Side-chain edits to a minibinder against a hemerythrin-like protein

The target was a hemerythrin-like domain-containing protein from Acidobacteriota, possibly a single domain of the full protein.

Target sequence: MELTWNSRYNTGIQIIDEQHQELFATVDKLRGSVQAGGDRDAIEGLLATLVHHSERHFATEESFMARYGYPDLPQHMAEHASMLTSLHELLGKFRESHHALALMVPTFMEGWLKHHISDGDFGFVTFLKSRDLA

Starting sequence of the 87-residue helical minibinder: MTLREFEREIRQDYRDLPDFIRNFRRFWAKRVGDSPEARARIEAYIATLRREFPPYIERKIRRFLEDNPGLGPRGRRRLRRLARLSR

Co-folded model of the target and the binder:
Amino acid sequence: MELTWNSRYNTGIQIIDEQHQELFATVDKLRGSVQAGGDRDAIEGLLATLVHHSERHFATEESFMARYGYPDLPQHMAEHASMLTSLHELLGKFRESHHALALMVPTFMEGWLKHHISDGDFGFVTFLKSRDLA
Amino acid sequence: MTLREFEREIRQDYRDLPDFIRNFRRFWAKRVGDSPEARARIEAYIATLRREFPPYIERKIRRFLEDNPGLGPRGRRRLRRLARLSR
Repeated sequence: MELTWNSRYNTGIQIIDEQHQELFATVDKLRGSVQAGGDRDAIEGLLATLVHHSERHFATEESFMARYGYPDLPQHMAEHASMLTSLHELLGKFRESHHALALMVPTFMEGWLKHHISDGDFGFVTFLKSRDLA
Repeated sequence: MTLREFEREIRQDYRDLPDFIRNFRRFWAKRVGDSPEARARIEAYIATLRREFPPYIERKIRRFLEDNPGLGPRGRRRLRRLARLSR
């Protein structure tokens, strides 16, 4: 199985990097289950796990950014809230009857994670380096 | 699950794809802008999704047939027609 995560997404903050890897692993499991013609309950469980892990991860990022006084924290929080709203809507639609959304979520989430890390999280890493904290 | 219920589910899958693609484009255009590079990345993800959709439908139909070995020729013909709607 080909991994979606790779080391260029490492921030250097161990817990953040571990949580990123966990999110990519959940995306990979979801993709694999869907490609196997997957059990609806298993797919729903993976979608719910993705939402839960995202909530926990975003809270962790926000806590670090608040701790170090990151000036762009409000914008980062707004992007997190927007993504959580989208994930909750997708999970809700899947539960109603829109089961093909499970095929679509891995591509959507992978793209968002890569963009968010490159554009958002690395901004925080750059800030820490400018303060000699990373 | 009956054949009629399964067919309804597959037709919903076909209806959902264009709606998701439209929402996917809108979501990303707001975040990455509309430069040629940004647009190319968005369309590459959509192309992957479009390429994966017919096999996804075929796998669901195959699984239904495996779970329903007694399905007669008329039922099997209806499922073959559903699979071709992915063109």

The site was mostly helical. It centred on the target stretch from Ser97 to His115, flanked by target Arg31 to Arg40, which includes a short loop, and by target Glu79 and Met83. The binder faced it with helices 1 and 2. All structures and binding outcomes described here were computed, not measured. Each candidate was made from, and compared with, the best design up to that point, called the baseline. Edits always refer to the binder, as do residues not marked as the target's.

1. F27Y/R59A changed Phe27 in helix 1, which lay against target Phe108 and Trp112, and Arg59 in helix 2, which hydrogen-bonded to the backbone of target Gln35. Predicted affinity rose, and the candidate became the baseline. Tyr27 kept the aromatic contacts and added a hydrogen bond to target Trp112, while Ala59 only grazed the target. The new hydroxyl may explain the gain, although the edits were not tested separately.

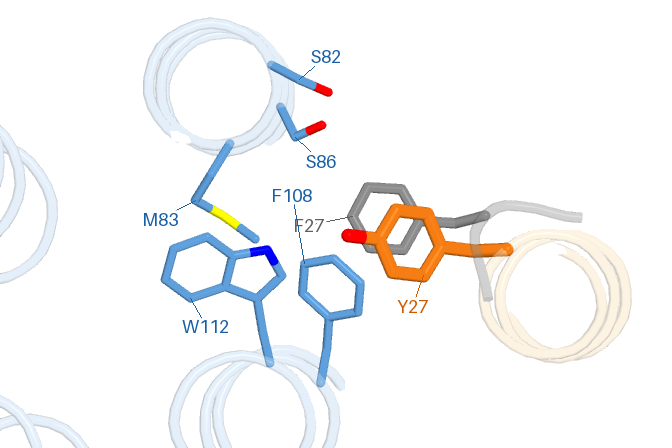
F27Y, with the old side chain in gray, the new one in orange, and target residues including Phe108 and Trp112 in blue. These views use one predicted model apiece and draw its polar contacts as dashes; only those that persist from model to model count as bonds in the text.

2. K30Q/R74D replaced Lys30 in helix 1 and Arg74 in helix 3, neither in lasting contact with the target. Predicted affinity was essentially unchanged, and the baseline stayed. The new residues also remained clear of the target. The salt bridge from binder Arg31 to target Glu79 disappeared, suggesting that it contributed little.

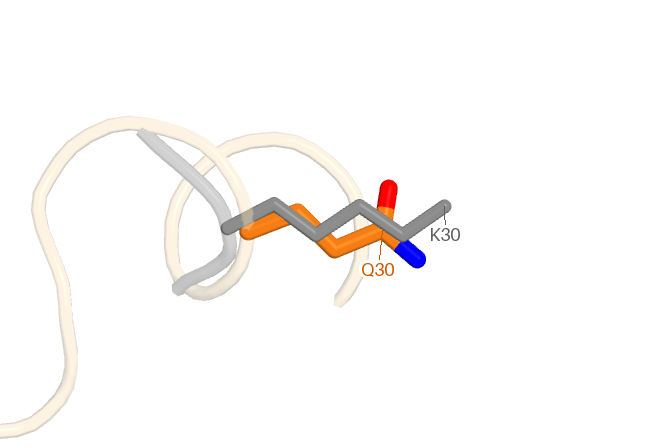
K30Q, with no target residue near enough to be drawn.

3. D13M/F53L/R63N altered Asp13, which hydrogen-bonded to the backbone of target Ala100; Phe53, which rested on target Leu103; and Arg63, which met target Gly38 and Asp39. The candidate underperformed badly in silico and was dropped. Met13 lost the hydrogen bond, Leu53 still reached target Leu103, and Asn63 bonded to the backbone of target Ala36 and Gly37. The binder shifted, bringing Tyr27 to target Ser86 and Glu89 but separating Asp16 from target His98. The new bonds apparently could not replace the aspartates' anchoring.

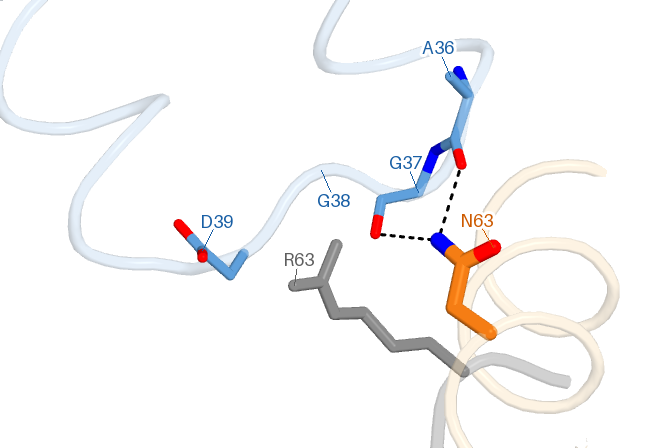
R63N beside target Ala36, Gly37, Gly38 and Asp39.

4. D13E/F24Y/Y56K lengthened Asp13 at target Ala100 and added a hydroxyl to Phe24, which covered target Met104, Thr107 and Phe108. It also replaced Tyr56, which sat against target Val34, Ala100 and Leu103 and bonded to the backbone there. Predicted affinity fell sharply, leaving the baseline in place. The binder could not be placed reliably, so its new contacts were unknown. Putting a charge or hydroxyl on largely nonpolar surfaces may have been costly, as may the longer acid.

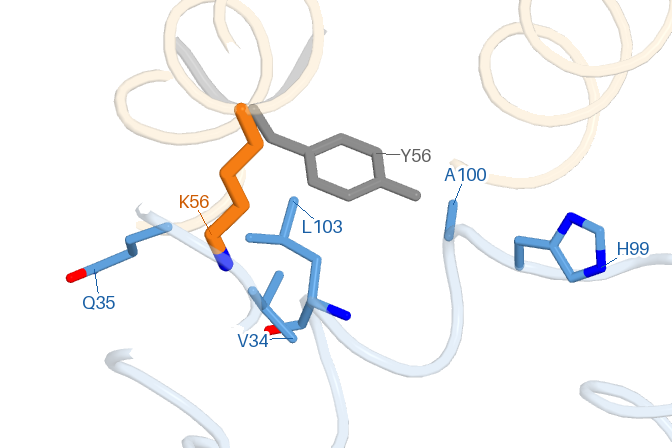
Y56K laid onto the baseline pose, near target Val34, Ala100 and Leu103.

5. L49E/A59R put an acid in place of Leu49, a helix 2 residue touching target Met104, and restored arginine where Ala59 skimmed target Gln35 to Gly37. A large fall in predicted affinity ruled the pair out. Glu49 stayed against target Met104 and hydrogen-bonded to target Thr107, while Arg59 regained its backbone bond. Since arginine had been accommodated in the starting design, the likelier cost was stripping water from a carboxylate beside methionine.

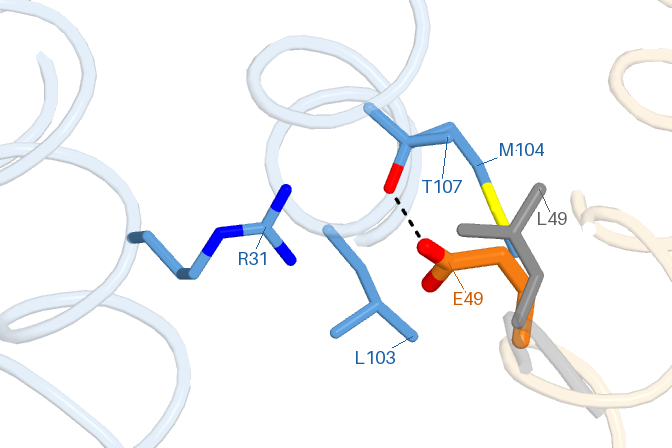
L49E with target Leu103, Met104 and Thr107.

6. F20E/N23A changed Phe20, which lay over target Ala100, Leu101 and Met104, and its helix 1 neighbour Asn23, which had no regular partner. This candidate underperformed in silico and was not kept. Glu20 formed a salt bridge with target Lys93 and still touched target Leu101 and Met104, but left target Ala100. The ion pair probably failed to repay the loss of hydrophobic cover.

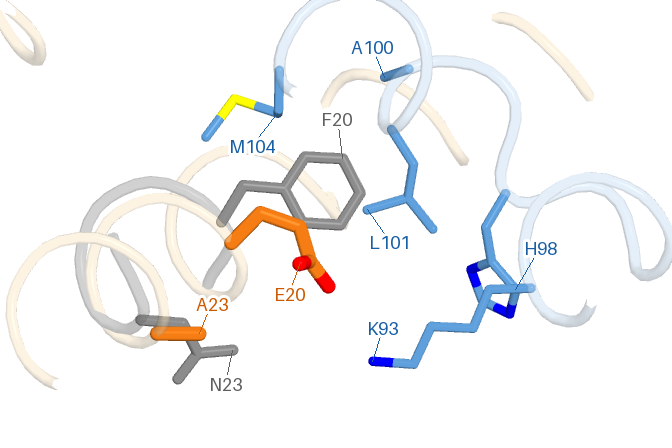
F20E/N23A near target Lys93, Ala100, Leu101 and Met104.

7. F20R/W28S removed Phe20 from the same patch, along with Trp28, which lay farther along helix 1 against target Gly111, Trp112 and His115. Predicted affinity fell steeply, and the baseline held. No dependable binding arrangement emerged. Glycine leaves a hollow on a helix surface that a broad indole can fill and serine cannot, so that loss may have compounded the effect of a charge at position 20.

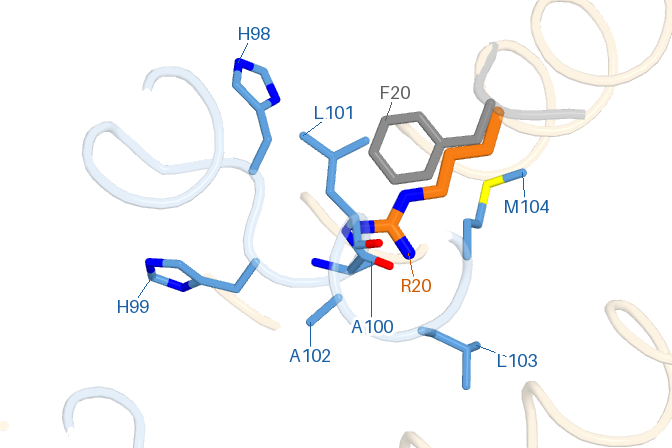
F20R superimposed on the baseline pose, facing target Ala100, Leu101 and Met104.

8. D13W/E52I made two acidic positions hydrophobic: Asp13, bonded to the backbone of target Ala100, and Glu52 in helix 2, at the fringe of target Gln35 and Leu103. The candidate underperformed by a wide margin in silico and was discarded. Its position on the target was uncertain. Tryptophan is bulky and cannot accept a hydrogen bond as aspartate does, a plausible cause, though Ile52 may have shared the blame.

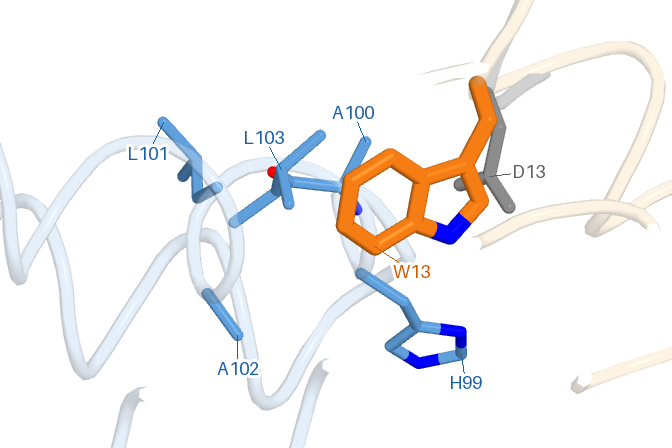
D13W overlaid on the baseline pose beside target His99 through Leu103.

9. F20S/R63L shrank Phe20 over target Ala100, Leu101 and Met104, and replaced Arg63 beside target Gly38 and Asp39. Predicted affinity fell, so neither edit was retained. Ser20 reached only target Met104, while Leu63 settled against target Gly37 and Gly38. As in candidate 6, a polar residue at position 20 seemed a poor cover for this nonpolar patch.

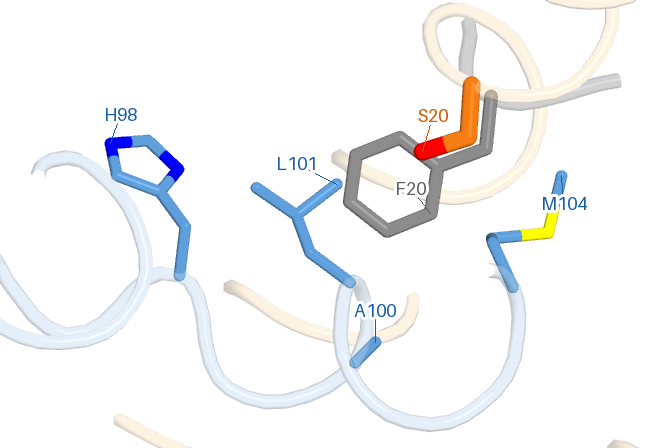
F20S opposite target His98, Ala100, Leu101 and Met104.

10. Q12K/R31K/Y45H edited Gln12, which brushed target Ser97 and His98; binder Arg31, paired with target Glu79; and Tyr45 in helix 2, which leaned on target Thr107. The result was a large fall in predicted affinity, and the baseline stood. There was no trustworthy complex to explain it. Candidate 2 had shed the salt bridge harmlessly, so suspicion fell more on the smaller, more polar ring at position 45 or the added charge at position 12.

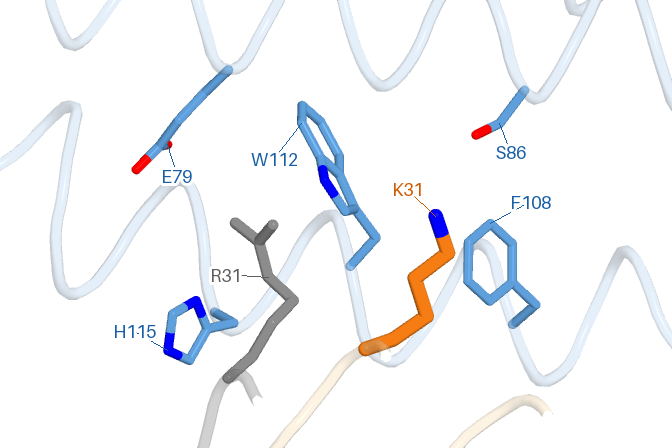
R31K placed on the baseline pose, with target Glu79, Trp112 and His115.

11. Y27M/F53N took the rings from Tyr27, which engaged target Phe108 and Trp112, and Phe53, which covered target Leu103. In silico the candidate greatly underperformed, and it was set aside. The modelled binder found no convincing placement. Methionine could not reproduce the tyrosine's hydrogen bond, and asparagine is a poor partner for leucine, so either edit could have contributed.

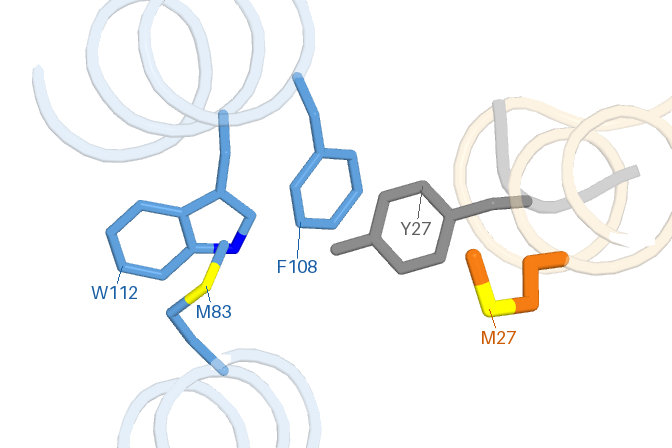
Y27M near target Met83, Phe108 and Trp112.

12. E9N/F24A shortened Glu9, which hydrogen-bonded to target His99 from early in helix 1, and Phe24, which spanned target Met104, Thr107 and Phe108. Predicted affinity fell and the baseline was retained. Neither new residue held a contact. Tyr27 also came away from target Trp112, and Trp28 from target His115, suggesting that Phe24 may have helped seat its aromatic neighbours.

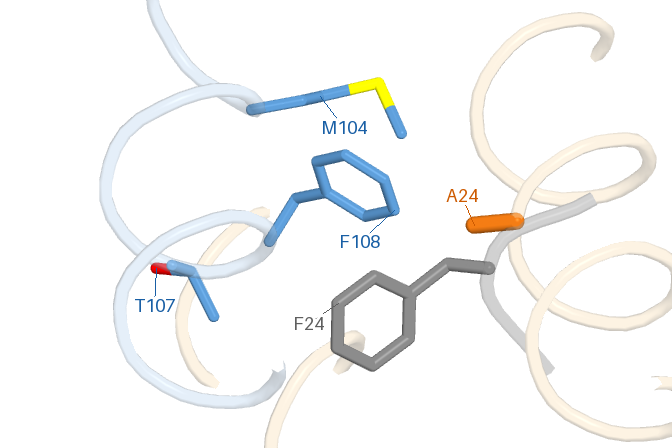
F24A across from target Met104, Thr107 and Phe108.

13. Y14L/N23A/A59R changed Tyr14 and Asn23, both off the interface, and Ala59, which lightly met target Gln35 to Gly37. Predicted affinity stayed about level, and the edits were not adopted. Leu14 and Ala23 remained uninvolved. Arg59 again bonded to the backbone of target Gln35, while Glu9 lost its bond to target His99. This apparent tolerance of arginine pointed toward F27Y as the benefit in candidate 1 and L49E as the harm in candidate 5.

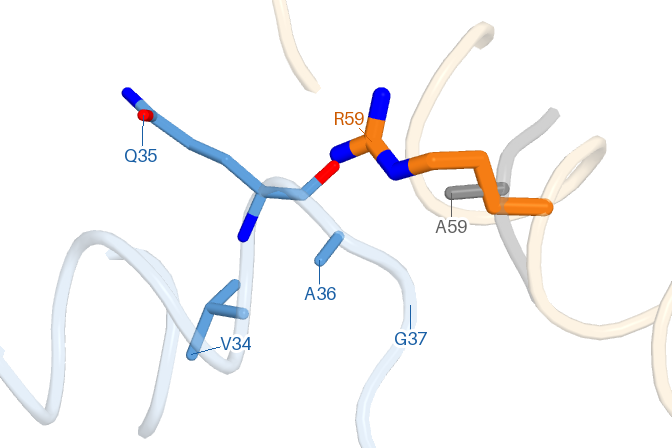
A59R alongside target Val34, Gln35, Ala36 and Gly37.

14. F20I/Y27K replaced Phe20, on target Ala100, Leu101 and Met104, and Tyr27, on target Phe108 and Trp112. The candidate roughly matched the baseline in silico and did not displace it. Ile20 preserved the phenylalanine's contacts, whereas Lys27 traded the aromatic contacts for a salt bridge with target Glu89. Either that bridge or the isoleucine may have offset the loss of the tyrosine.

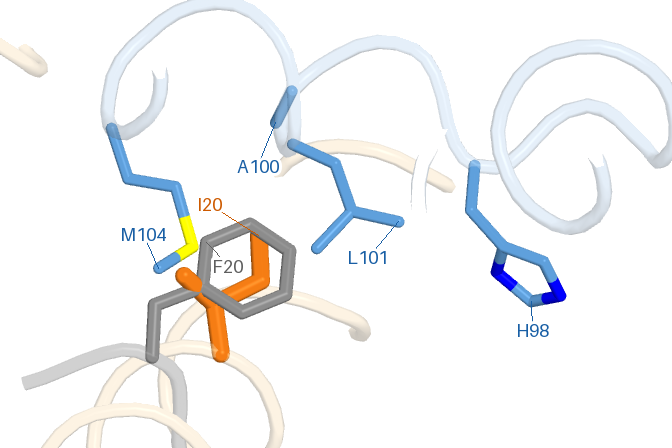
F20I next to target Ala100, Leu101 and Met104.

15. I21M/E52F altered Ile21 in helix 1, which had no persistent target contact, and Glu52, which only skirted target Gln35 and Leu103. Predicted affinity fell far below the baseline, and the pair was rejected. Met21 just reached target Met104, and Phe52 was as peripheral as the glutamate had been. The contacts did not explain the fall, although candidate 8 had also fared poorly with a hydrophobic residue at position 52.

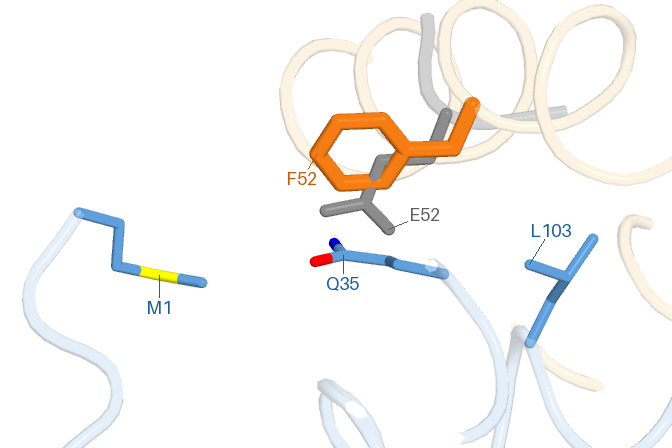
E52F with target Met1, Gln35 and Leu103.

16. L17F/L49I/P73G changed Leu49, which touched target Met104, together with Leu17 in helix 1 and Pro73 in helix 3, neither steadily engaged. The candidate outperformed the baseline in silico and replaced it. Ile49 contacted both target Met104 and Thr107, Phe17 grazed target Leu103 and Met104, and Gly73 stayed away. Unedited Ile21 now met target Met104 too. A closer hydrophobic fit around that methionine was a likely reason, though no single edit could be credited.

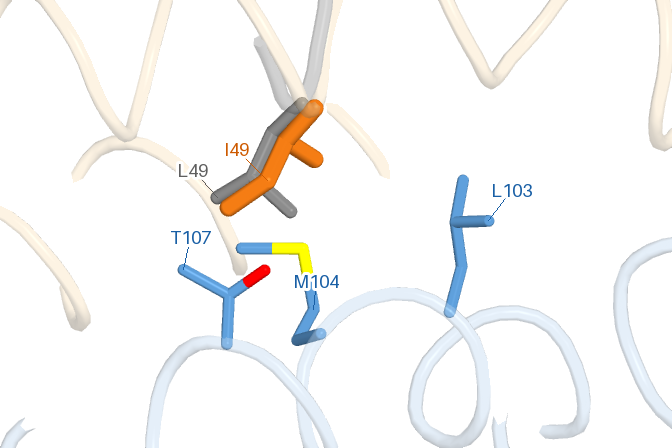
L49I facing target Leu103, Met104 and Thr107.

17. F20I/V32I put isoleucine in place of Phe20, still over target Ala100, Leu101 and Met104, and Val32, marginally in reach of target His115. Predicted affinity rose, and both edits were carried forward. Each position kept its partners. Elsewhere Tyr45 gained contact with target Gly111, while Ile21 left target Met104 and binder Arg31 lost a hydrogen bond to target His115. A subtle improvement in fit was possible, but the contacts gave no clear cause.

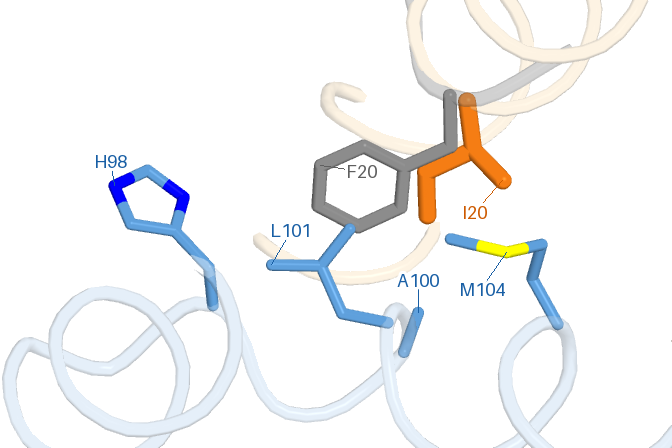
F20I among target His98, Ala100, Leu101 and Met104.

Candidate 17 was the best design overall. It carried L17F/F20I/F27Y/V32I/L49I/R59A/P73G and far outperformed the starting design in silico, with a confidently predicted interface.

Final sequence: MTLREFEREIRQDYRDFPDIIRNFRRYWAKRIGDSPEARARIEAYIATIRREFPPYIEAKIRRFLEDNPGLGGRGRRRLRRLARLSR

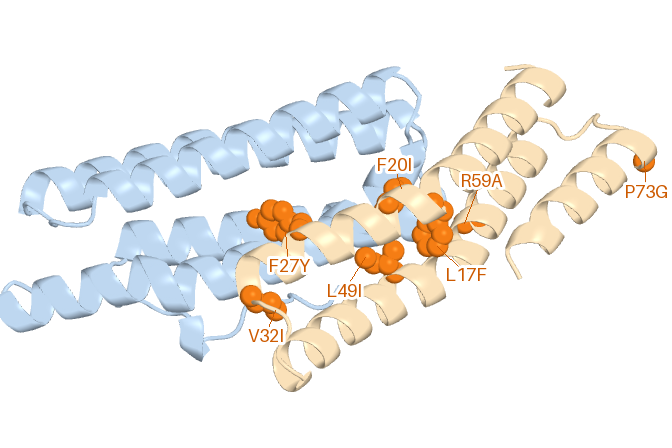
The whole final complex, with the target in pale blue, the binder in pale orange and side chains that differ from the start as orange spheres.

Taken together, the predictions favored continuous hydrophobic cover along the target helix from Ala100 to Trp112. On binder helix 1, that meant a nonpolar residue such as isoleucine at position 20 over target Leu101 and Met104, Phe24 against target Thr107 and Phe108, and Trp28 over target Gly111. Tyr27 added a hydrogen bond to target Trp112, though lysine was tolerated there alongside Ile20. On helix 2, the favored arrangement had Tyr45 and Ile49 around target Thr107, with Phe53 and Tyr56 on target Leu103. At the edge, Asp13 bonded to the backbone of target Ala100, Asp16 to target His98, and Glu9 paired with target Arg40.

The predictions disfavored charged or small polar residues at position 20, an acid at 49, hydrophobic replacements for Glu52, and larger residues in place of Asp13. Candidates that replaced the aromatics at 24, 28, 45, 53 or 56 also lost predicted affinity. Because edits always came in groups, each of these assignments remained an inference. Position 59 and the salt bridge to target Glu79 appeared more negotiable. In general, the predictions favored refining the nonpolar fit around target Met104 over introducing a charge there to gain a salt bridge or hydrogen bond.